The target was a sigma-70 family RNA polymerase sigma factor from Acidimicrobiales, or possibly one domain of it. Such factors direct bacterial RNA polymerase to promoters. The site was largely helical, a hydrophobic and aromatic surface bordered by charged side chains.

Target sequence: MPHTSASDRTPTVDVRQPHQAGAHAYHHDGPDRGQLWQTHARDLTQFASLLVGPHDAPDVVSIAFHRVMTVIDSGRAPTNIRGYLMRTVANVATDQRRSARRRQARDLHAVARAADRGESSGPERSALGVDLRRAVADLSVQQRAVIYFTYWEDLDSRQVADLLDIAPATVRRHLARARLHLRRELS

Starting 68-residue minibinder: MDEAFRAFLLALLVFILEPDDDDDDDDDDDEDEVEEALKKAIEKNSDNEEDSRRLRRLLRRFRRRRRR

Computed backbone of the complex, before any changes:
């Protein structure tokens, strides 16, 4: 059983290409780009929408997806493609937040107001939702990412740390600071 | 995508209400409100298995906290 060197490696992939791949492209060492998009686009967009709002999320996802596909095409496919995609979204979102300061947080406030008009409109729920959305808009991209993975994805602090390439102590610090901030905003 | 953002906001409510070690007195009105919101979100996301599973997990985590 032949084995490729680890220094430039992608794992050996069984490339028995029946027909469709042989006629079109030169990028079939791993999963098809279309398959990766269909598998991950919803989660990436959901995550990006939290980080930068729904208006900017498609651009963030498109940039992140393109960056990861470029890495895969160069033969450096990561072992955990989903984790790499998510981290790349967070990195692009961080860069976007610097640029978006000039556009203000107007887009995030518009999303918060639109969500307040939900179908199950109790007065108390409407007020709670507005305050919470405003408080979330003040959190950093990394704080939002840590919360997303901890509670939405149910990852522990080590798993979040590995995914985001930060120390586990930093993950715990982000959670503590975000919790304090959100509690103050809702008091 | 409104439903995904709304579901995440409900997750933040669970996060915020997660007690410190010595939290003995809960505000029952707010916790009832959060629990009902989670139940409604599960119904609204019933056509998305992954989101529904995440919301049900959050509801279980929230209930375990309340019952302590």
């Amino acid at each position: 059983m032949p084995h490729t060197s680890a220094s430039d490696r992608t794992p050996t992939v069984d490339v028995r290409q029946p027909h469709q791949a042989g006629a079109h492209a030169y990028h079939h060492d791993g999963p098809d780009r279309g398959q990766l998009w269909q598998t991950h686009a919803r989660d990436l967009t959901q995550f990006a929408s939290l980080l930068v709002g729904p208006h900017d999320a498609p651009d963030v996802v498109s940039i992140a997806f393109h960056r990861v596909m470029t890495v895969i095409d160069s033969g450096r496919a990561p072992t955990n493609i989903r984790g790499y995609l998510m981290r790349t979204v967070a990195n692009v979102a961080t860069d976007q937040r610097r640029s978006a300061r000039r556009r203000q947080a107007r887009d995030l406030h518009a999303v918060a107001r639109a969500a307040d008009r939900g179908e199950s409109s109790g007065p108390e729920r409407s007020a709670l939702g507005v305050d919470l959305r405003r408080a979330v808009a003040d959190l950093s991209v990394q704080q939002r990412a840590v919360i997303y993975f901890t509670y939405w994805e149910d990852l522990d602090s080590r798993q979040v740390a590995d995914l985001l390439d930060i120390a586990p102590a930093t993950v715990r610090r982000h959670l503590a600071r975000a919790r304090l901030h959100l509690r103050r905003e809702l008091s | 995508m409104d439903e995904a953002f709304r579901a995440f906001l409900l997750a933040l409510l669970v996060f915020i209400l997660e007690p410190d070690d010595d939290d003995d007195d809960d505000d029952d009105d707010d916790e009832d409100e959060v629990e009902e919101a989670l139940k409604k979100a599960i119904e609204k996301n019933s056509d998305n298995e992954e989101d529904s599973r995440r919301l049900r997990r959050l509801l279980r985590r929230f209930r375990r906290r309340r019952r302590r």

The binder's first helix laid F8, L12, F15 and I16 along a surface that included target L50, L132, I147 and L182. Its third helix met target Y151 and W152 and the nearby charges of R42, D43, E153 and D154. All structures and binding outcomes here were computed, and none was measured.

The first mutant of this binder combined L9Q, L12I and A37Q. In the first helix, L9 had touched target L132, and L12 had touched L132, V136 and I147; A37, in the second helix, had no lasting contact. Predicted affinity was higher, and this mutant became the current lead. Q9 kept its partner, I12 added target L182, and Q37 reached target A127. The branched isoleucine may have fitted the hydrophobic surface better, though the gain could not be assigned to one substitution.

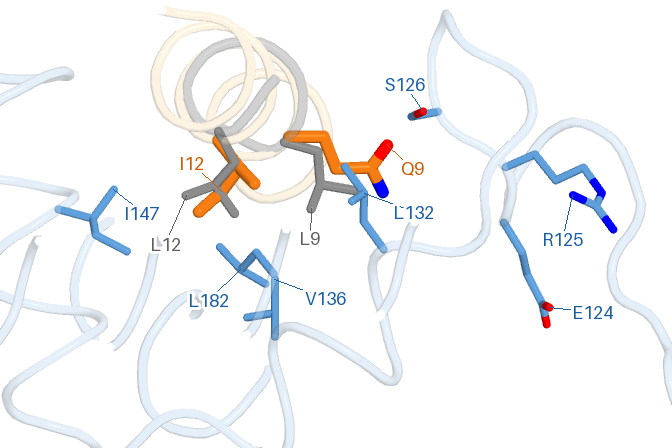
L12I and L9Q near target L132, V136, I147 and L182, with old side chains in gray, new ones in orange and target residues in blue. The close-ups each come from a single predicted structure, whose polar contacts are dashed; the text counts only contacts that most of the models share.

F8W and I16L were made together in the first helix. F8 had rested against target L50, I147 and Y148, while I16 touched L182 and L186 and formed a backbone hydrogen bond to R183. Predicted binding was weaker. W8 traded target I147 for V136, and L16 kept the hydrogen bond but leaned on R183 instead of L186. Both residues remained hydrophobic, so shape was the likelier problem.

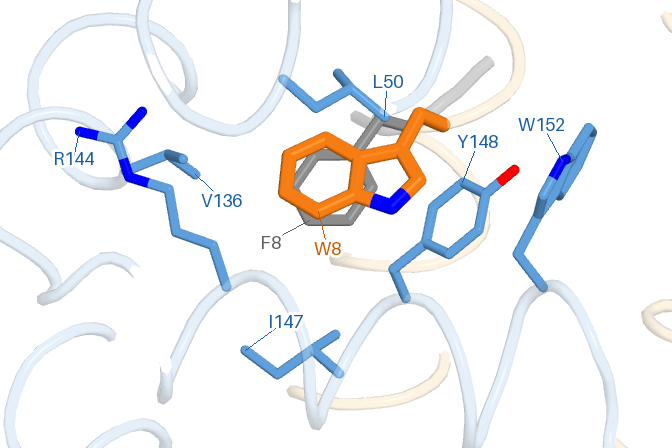
F8W among target L50, V136, I147 and Y148.

R57K changed a third-helix arginine that lay against target D154. Predicted affinity was essentially unchanged, and the current lead stayed. Lysine made the same contact, as suited another long, positive side chain.

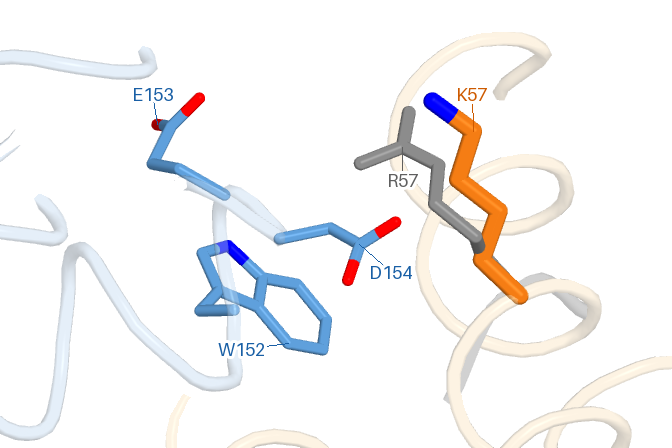
R57K beside target W152, E153 and D154.

The next mutant paired A11I with P19G in the first helix. A11 had only grazed target Y151, and P19 had no consistent partner. Predicted binding was stronger, so both were carried forward. I11 nestled against target Y151 and W152, and G19 made a backbone hydrogen bond to R183 as binder E18 lost its own. Isoleucine probably filled space beside the rings, while removing proline may have freed the end of the helix.

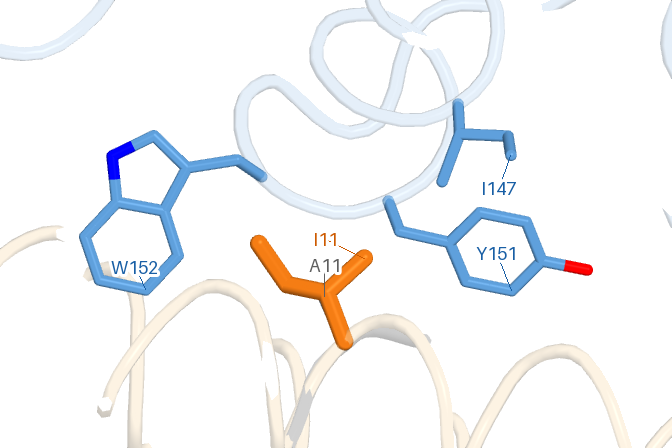
A11I with target I147, Y151 and W152.

Q9S came with R61M. Q9 had touched target L132; R61, in the third helix, lay against Y151, hydrogen-bonded to the T150 backbone and formed a salt bridge with D154. This time predicted affinity was lower. Serine hardly reached L132, and methionine kept only Y151, having no charged group for the polar interactions. Binder D51 also lost its hydrogen bond to target Q46. Any of these losses could have contributed.

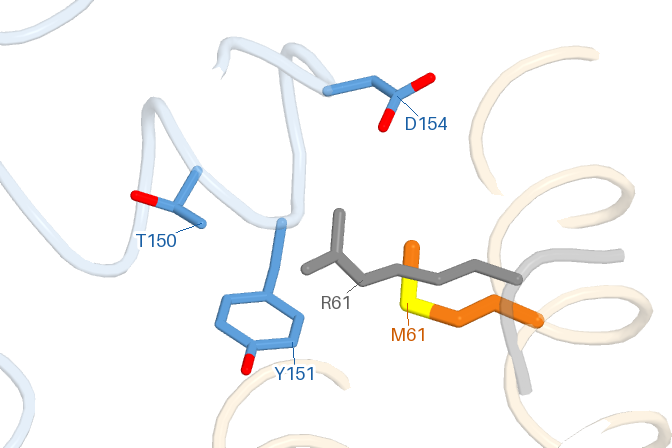
R61M near target T150, Y151 and D154.

Another mutant carried F15M, R57M and R61N. F15 had sat among target I147, Y151, L175, A178, R179 and L182. R57 had touched D154 and bonded to the W152 backbone, and R61 had engaged T150, Y151 and D154. The result was weaker predicted binding. M15 lost target L182, M57 lost its hydrogen bond, and N61 was left with a hydrogen bond to D154. A flexible chain may have filled the pocket less well than a ring, but two positive charges had also gone.

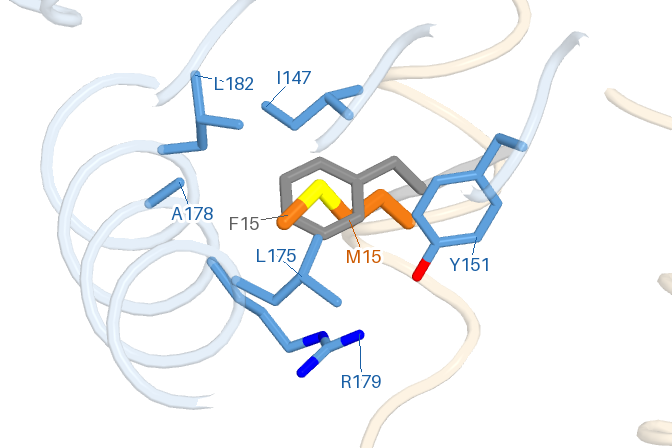
F15M amid target I147, Y151, L175, A178, R179 and L182.

N48Y, L55M and R61M were tested together. N48, in a binder loop, had brushed target R42; L55 had lain against W152; and R61 had its contacts with T150, Y151 and D154. Predicted affinity was much lower. Y48 settled against R42 and M55 retained W152, while M61 again lost both polar interactions. That repeated loss pointed toward R61, although the contacts did not explain the size of the drop.

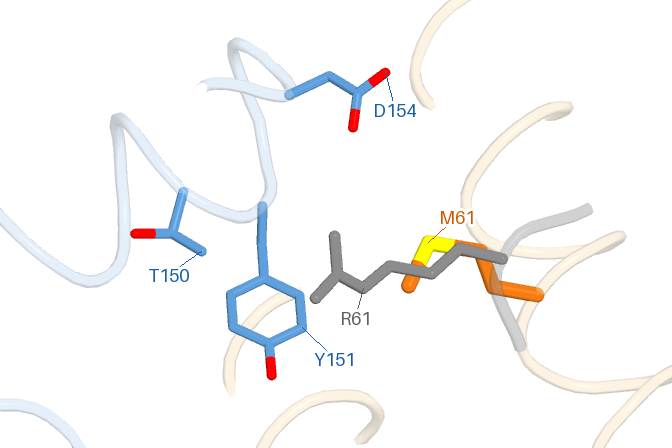
R61M alongside target T150, Y151 and D154.

R57W, on its own, replaced the arginine that touched target D154 and bonded to the W152 backbone. Binding was predicted to be weaker. Tryptophan lost the hydrogen bond and scarcely met D154. A bulky, rigid ring seemed a poor match for this polar edge.

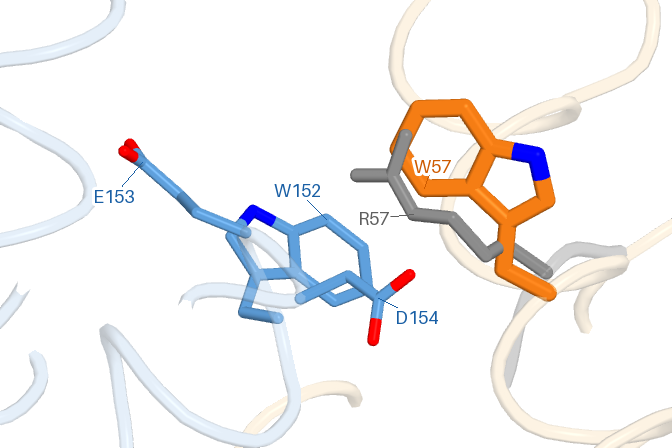
R57W next to target W152, E153 and D154.

A4M and N48D changed two marginal contacts. A4, early in the first helix, had skimmed target Q46, S49 and L50, and N48 had just reached R42. Predicted affinity was higher, making this the current lead. M4 extended to target Q46, Y148 and W152, and D48 formed a salt bridge with R42. Added nonpolar contact and a complementary charge were both plausible causes.

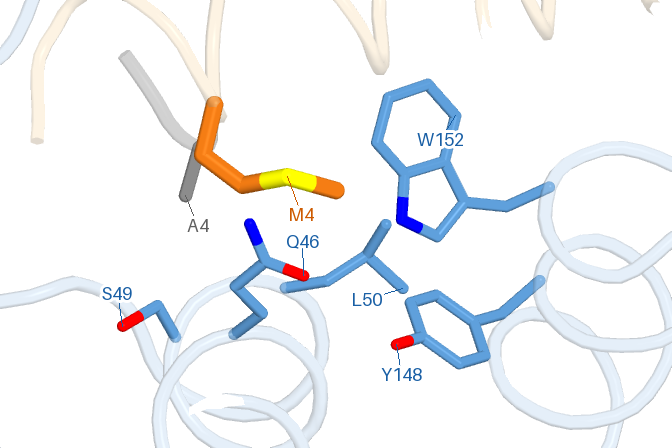
A4M near target Q46, L50, Y148 and W152.

F8M was combined with R57S. F8 now touched target L50 and V136, while R57 bonded to the W152 backbone and formed a salt bridge with D154. Weaker predicted binding followed. M8 shifted from V136 toward Y148 and W152, and S57 made only a hydrogen bond to D154. The missing ring, the missing charge or both could have been responsible.

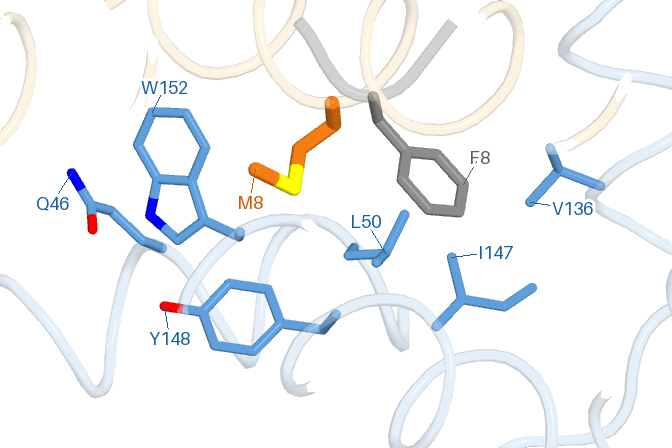
F8M with target L50, V136, Y148 and W152.

In the mutant with Q9N and R57L, the old glutamine had touched target L132 and the old arginine had engaged W152 and D154. Predicted affinity stayed about level, and neither substitution was kept. N9 still met L132, but L57 had no persistent contact. The salt bridge from position 57 therefore appeared dispensable, suggesting that tryptophan's earlier cost involved more than lost bonds.

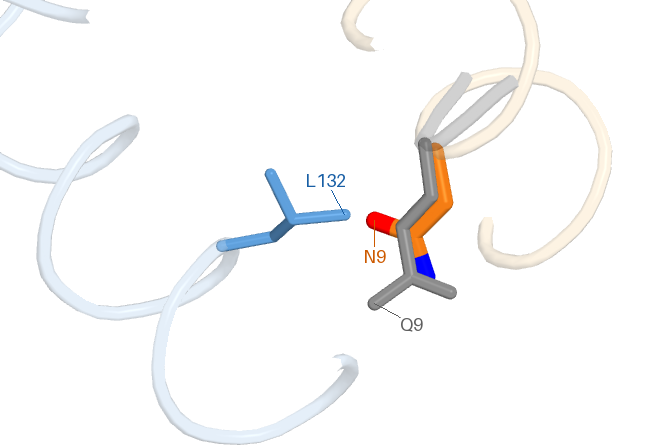
Q9N beside target L132.

F8W was then tried alone, replacing the ring that touched target L50 and V136. Predicted binding was about as strong as before, and the current lead was retained. W8 kept L50 and exchanged V136 for I147, so a larger aromatic seemed to be tolerated. This cast suspicion on I16L in the earlier pair, although the surrounding binder had since changed.

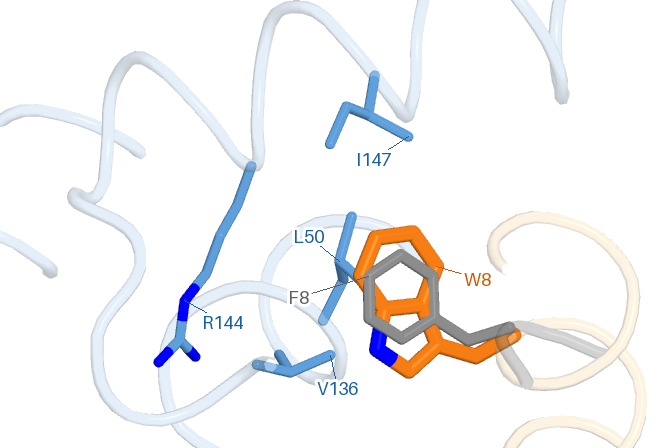
F8W near target L50, V136, R144 and I147.

F8M and G19Q altered the same ring, beside target L50 and V136, and the glycine whose backbone bonded to R183. The mutant had lower predicted affinity. M8 again moved toward target Y148 and W152, and Q19 made only slight contact with R183, whose hydrogen bond passed to binder E18. Both F8M mutants had thus fared worse, consistent with a preference for an aromatic, though neither isolated it.

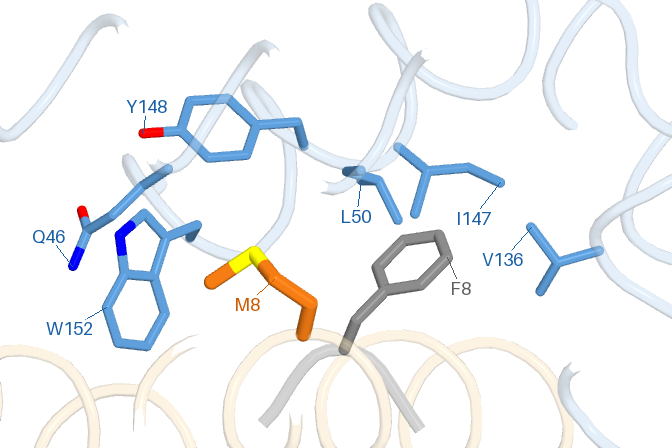
F8M among target L50, V136, Y148 and W152.

D2S, L13F and D30N came next. D2, at the binder's N-terminus, had no regular partner; L13 had touched target A127, L128 and L132; and D30, in the second helix, had touched L128. There was no clear change in predicted affinity, and the mutant was set aside. S2 and N30 stayed clear of the target, while F13 kept L128 and L132. That patch apparently accepted either large hydrophobic residue.

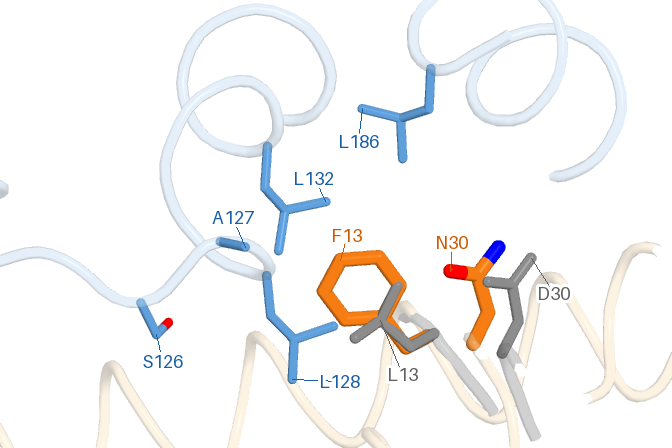
L13F and D30N near target A127, L128 and L132.

E50Q and L58S both lay in the binder's third helix, where E50 had no sustained target contact and L58 rested against target Y151. Predicted binding was far weaker. The complex could not be modelled with confidence, so no new contacts could be read. Losing leucine's nonpolar cover for the tyrosine, or its support for the binder's fold, was a possible but unconfirmed explanation.

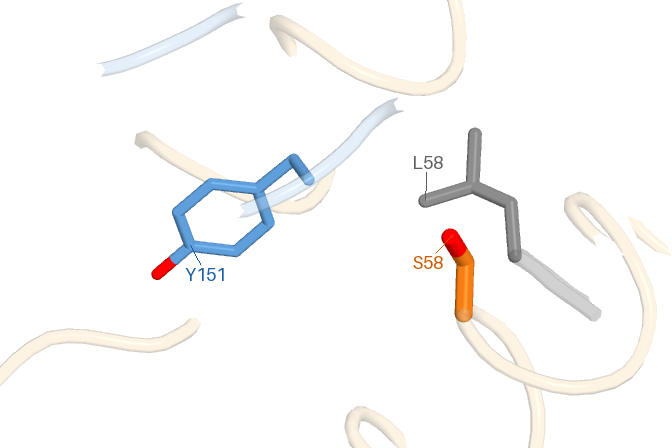
L58S with target Y151.

M4G, L13D and E18I all fell in the first helix. M4 had touched target Q46, Y148 and W152; L13 had touched A127, L128 and L132; and E18 had lain against Y151 and hydrogen-bonded to it. Predicted affinity was sharply lower. G4 merely grazed target L50, and I18 lost the bond to Y151. D13 gained hydrogen bonds to target S126 and the A127 backbone but gave up L132. These bonds probably could not repay the lost packing and the cost of placing a charge against leucine.

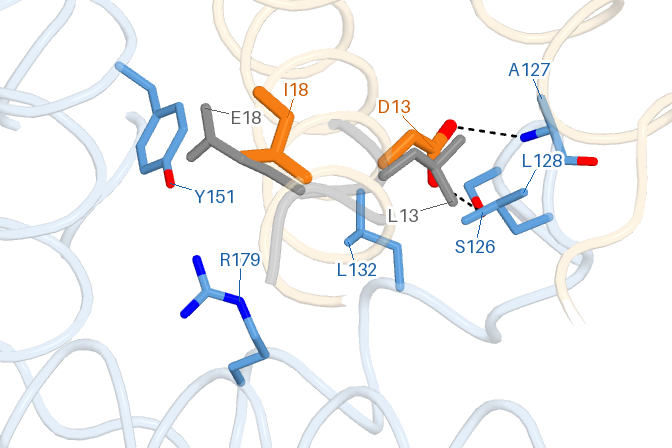
L13D and E18I near target S126, A127, L128, L132 and Y151.

D51F replaced a third-helix aspartate that formed a salt bridge with target R42 and a hydrogen bond to Q46. Predicted binding was stronger, and the substitution was kept. F51 gave up both interactions and lay against target W152. Contact between the rings was apparently worth more, perhaps because binder D48 already paired with R42.

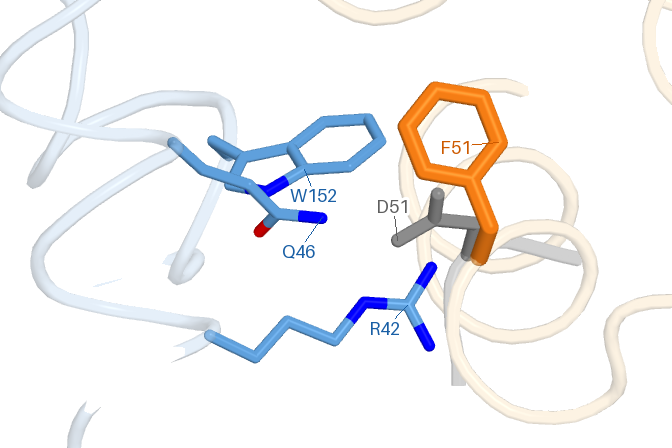
D51F with target R42, Q46 and W152.

This mutant was the best design overall, with a confidently modelled interface and far higher predicted affinity than the start. It carried A4M, L9Q, A11I, L12I, P19G, A37Q, N48D and D51F.

Final sequence: MDEMFRAFQLIILVFILEGDDDDDDDDDDDEDEVEEQLKKAIEKNSDDEEFSRRLRRLLRRFRRRRRR

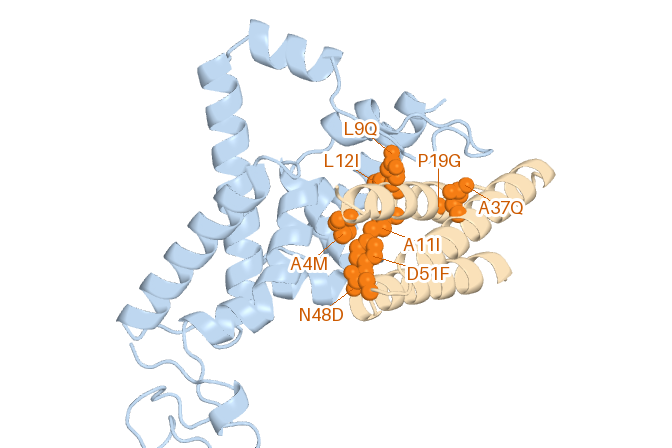
The final complex, with the target in pale blue, the binder in pale orange and side chains that differ from the start as orange spheres.

For this target, the predictions favored a hydrophobic first helix: an aromatic at binder position 8 against target L50, isoleucines at 12 and 16 near L182, a large nonpolar residue at 13 against L128 and L132, and phenylalanine at 15 in the pocket beside Y151. They also favored surrounding target Y151 and W152 with nonpolar side chains, supplied by binder M4, I11, F51, L55 and L58. At the rim, the preferred designs paired binder D48 with target R42, E18 with Y151 and R61 with D154, while position 57 was more forgiving.

The predictions argued against tryptophan at binder position 57 and, less certainly because substitutions came in groups, against methionine at 8 or 15, a charge at 13, small residues at 4 or 58, and the loss of arginine at 61.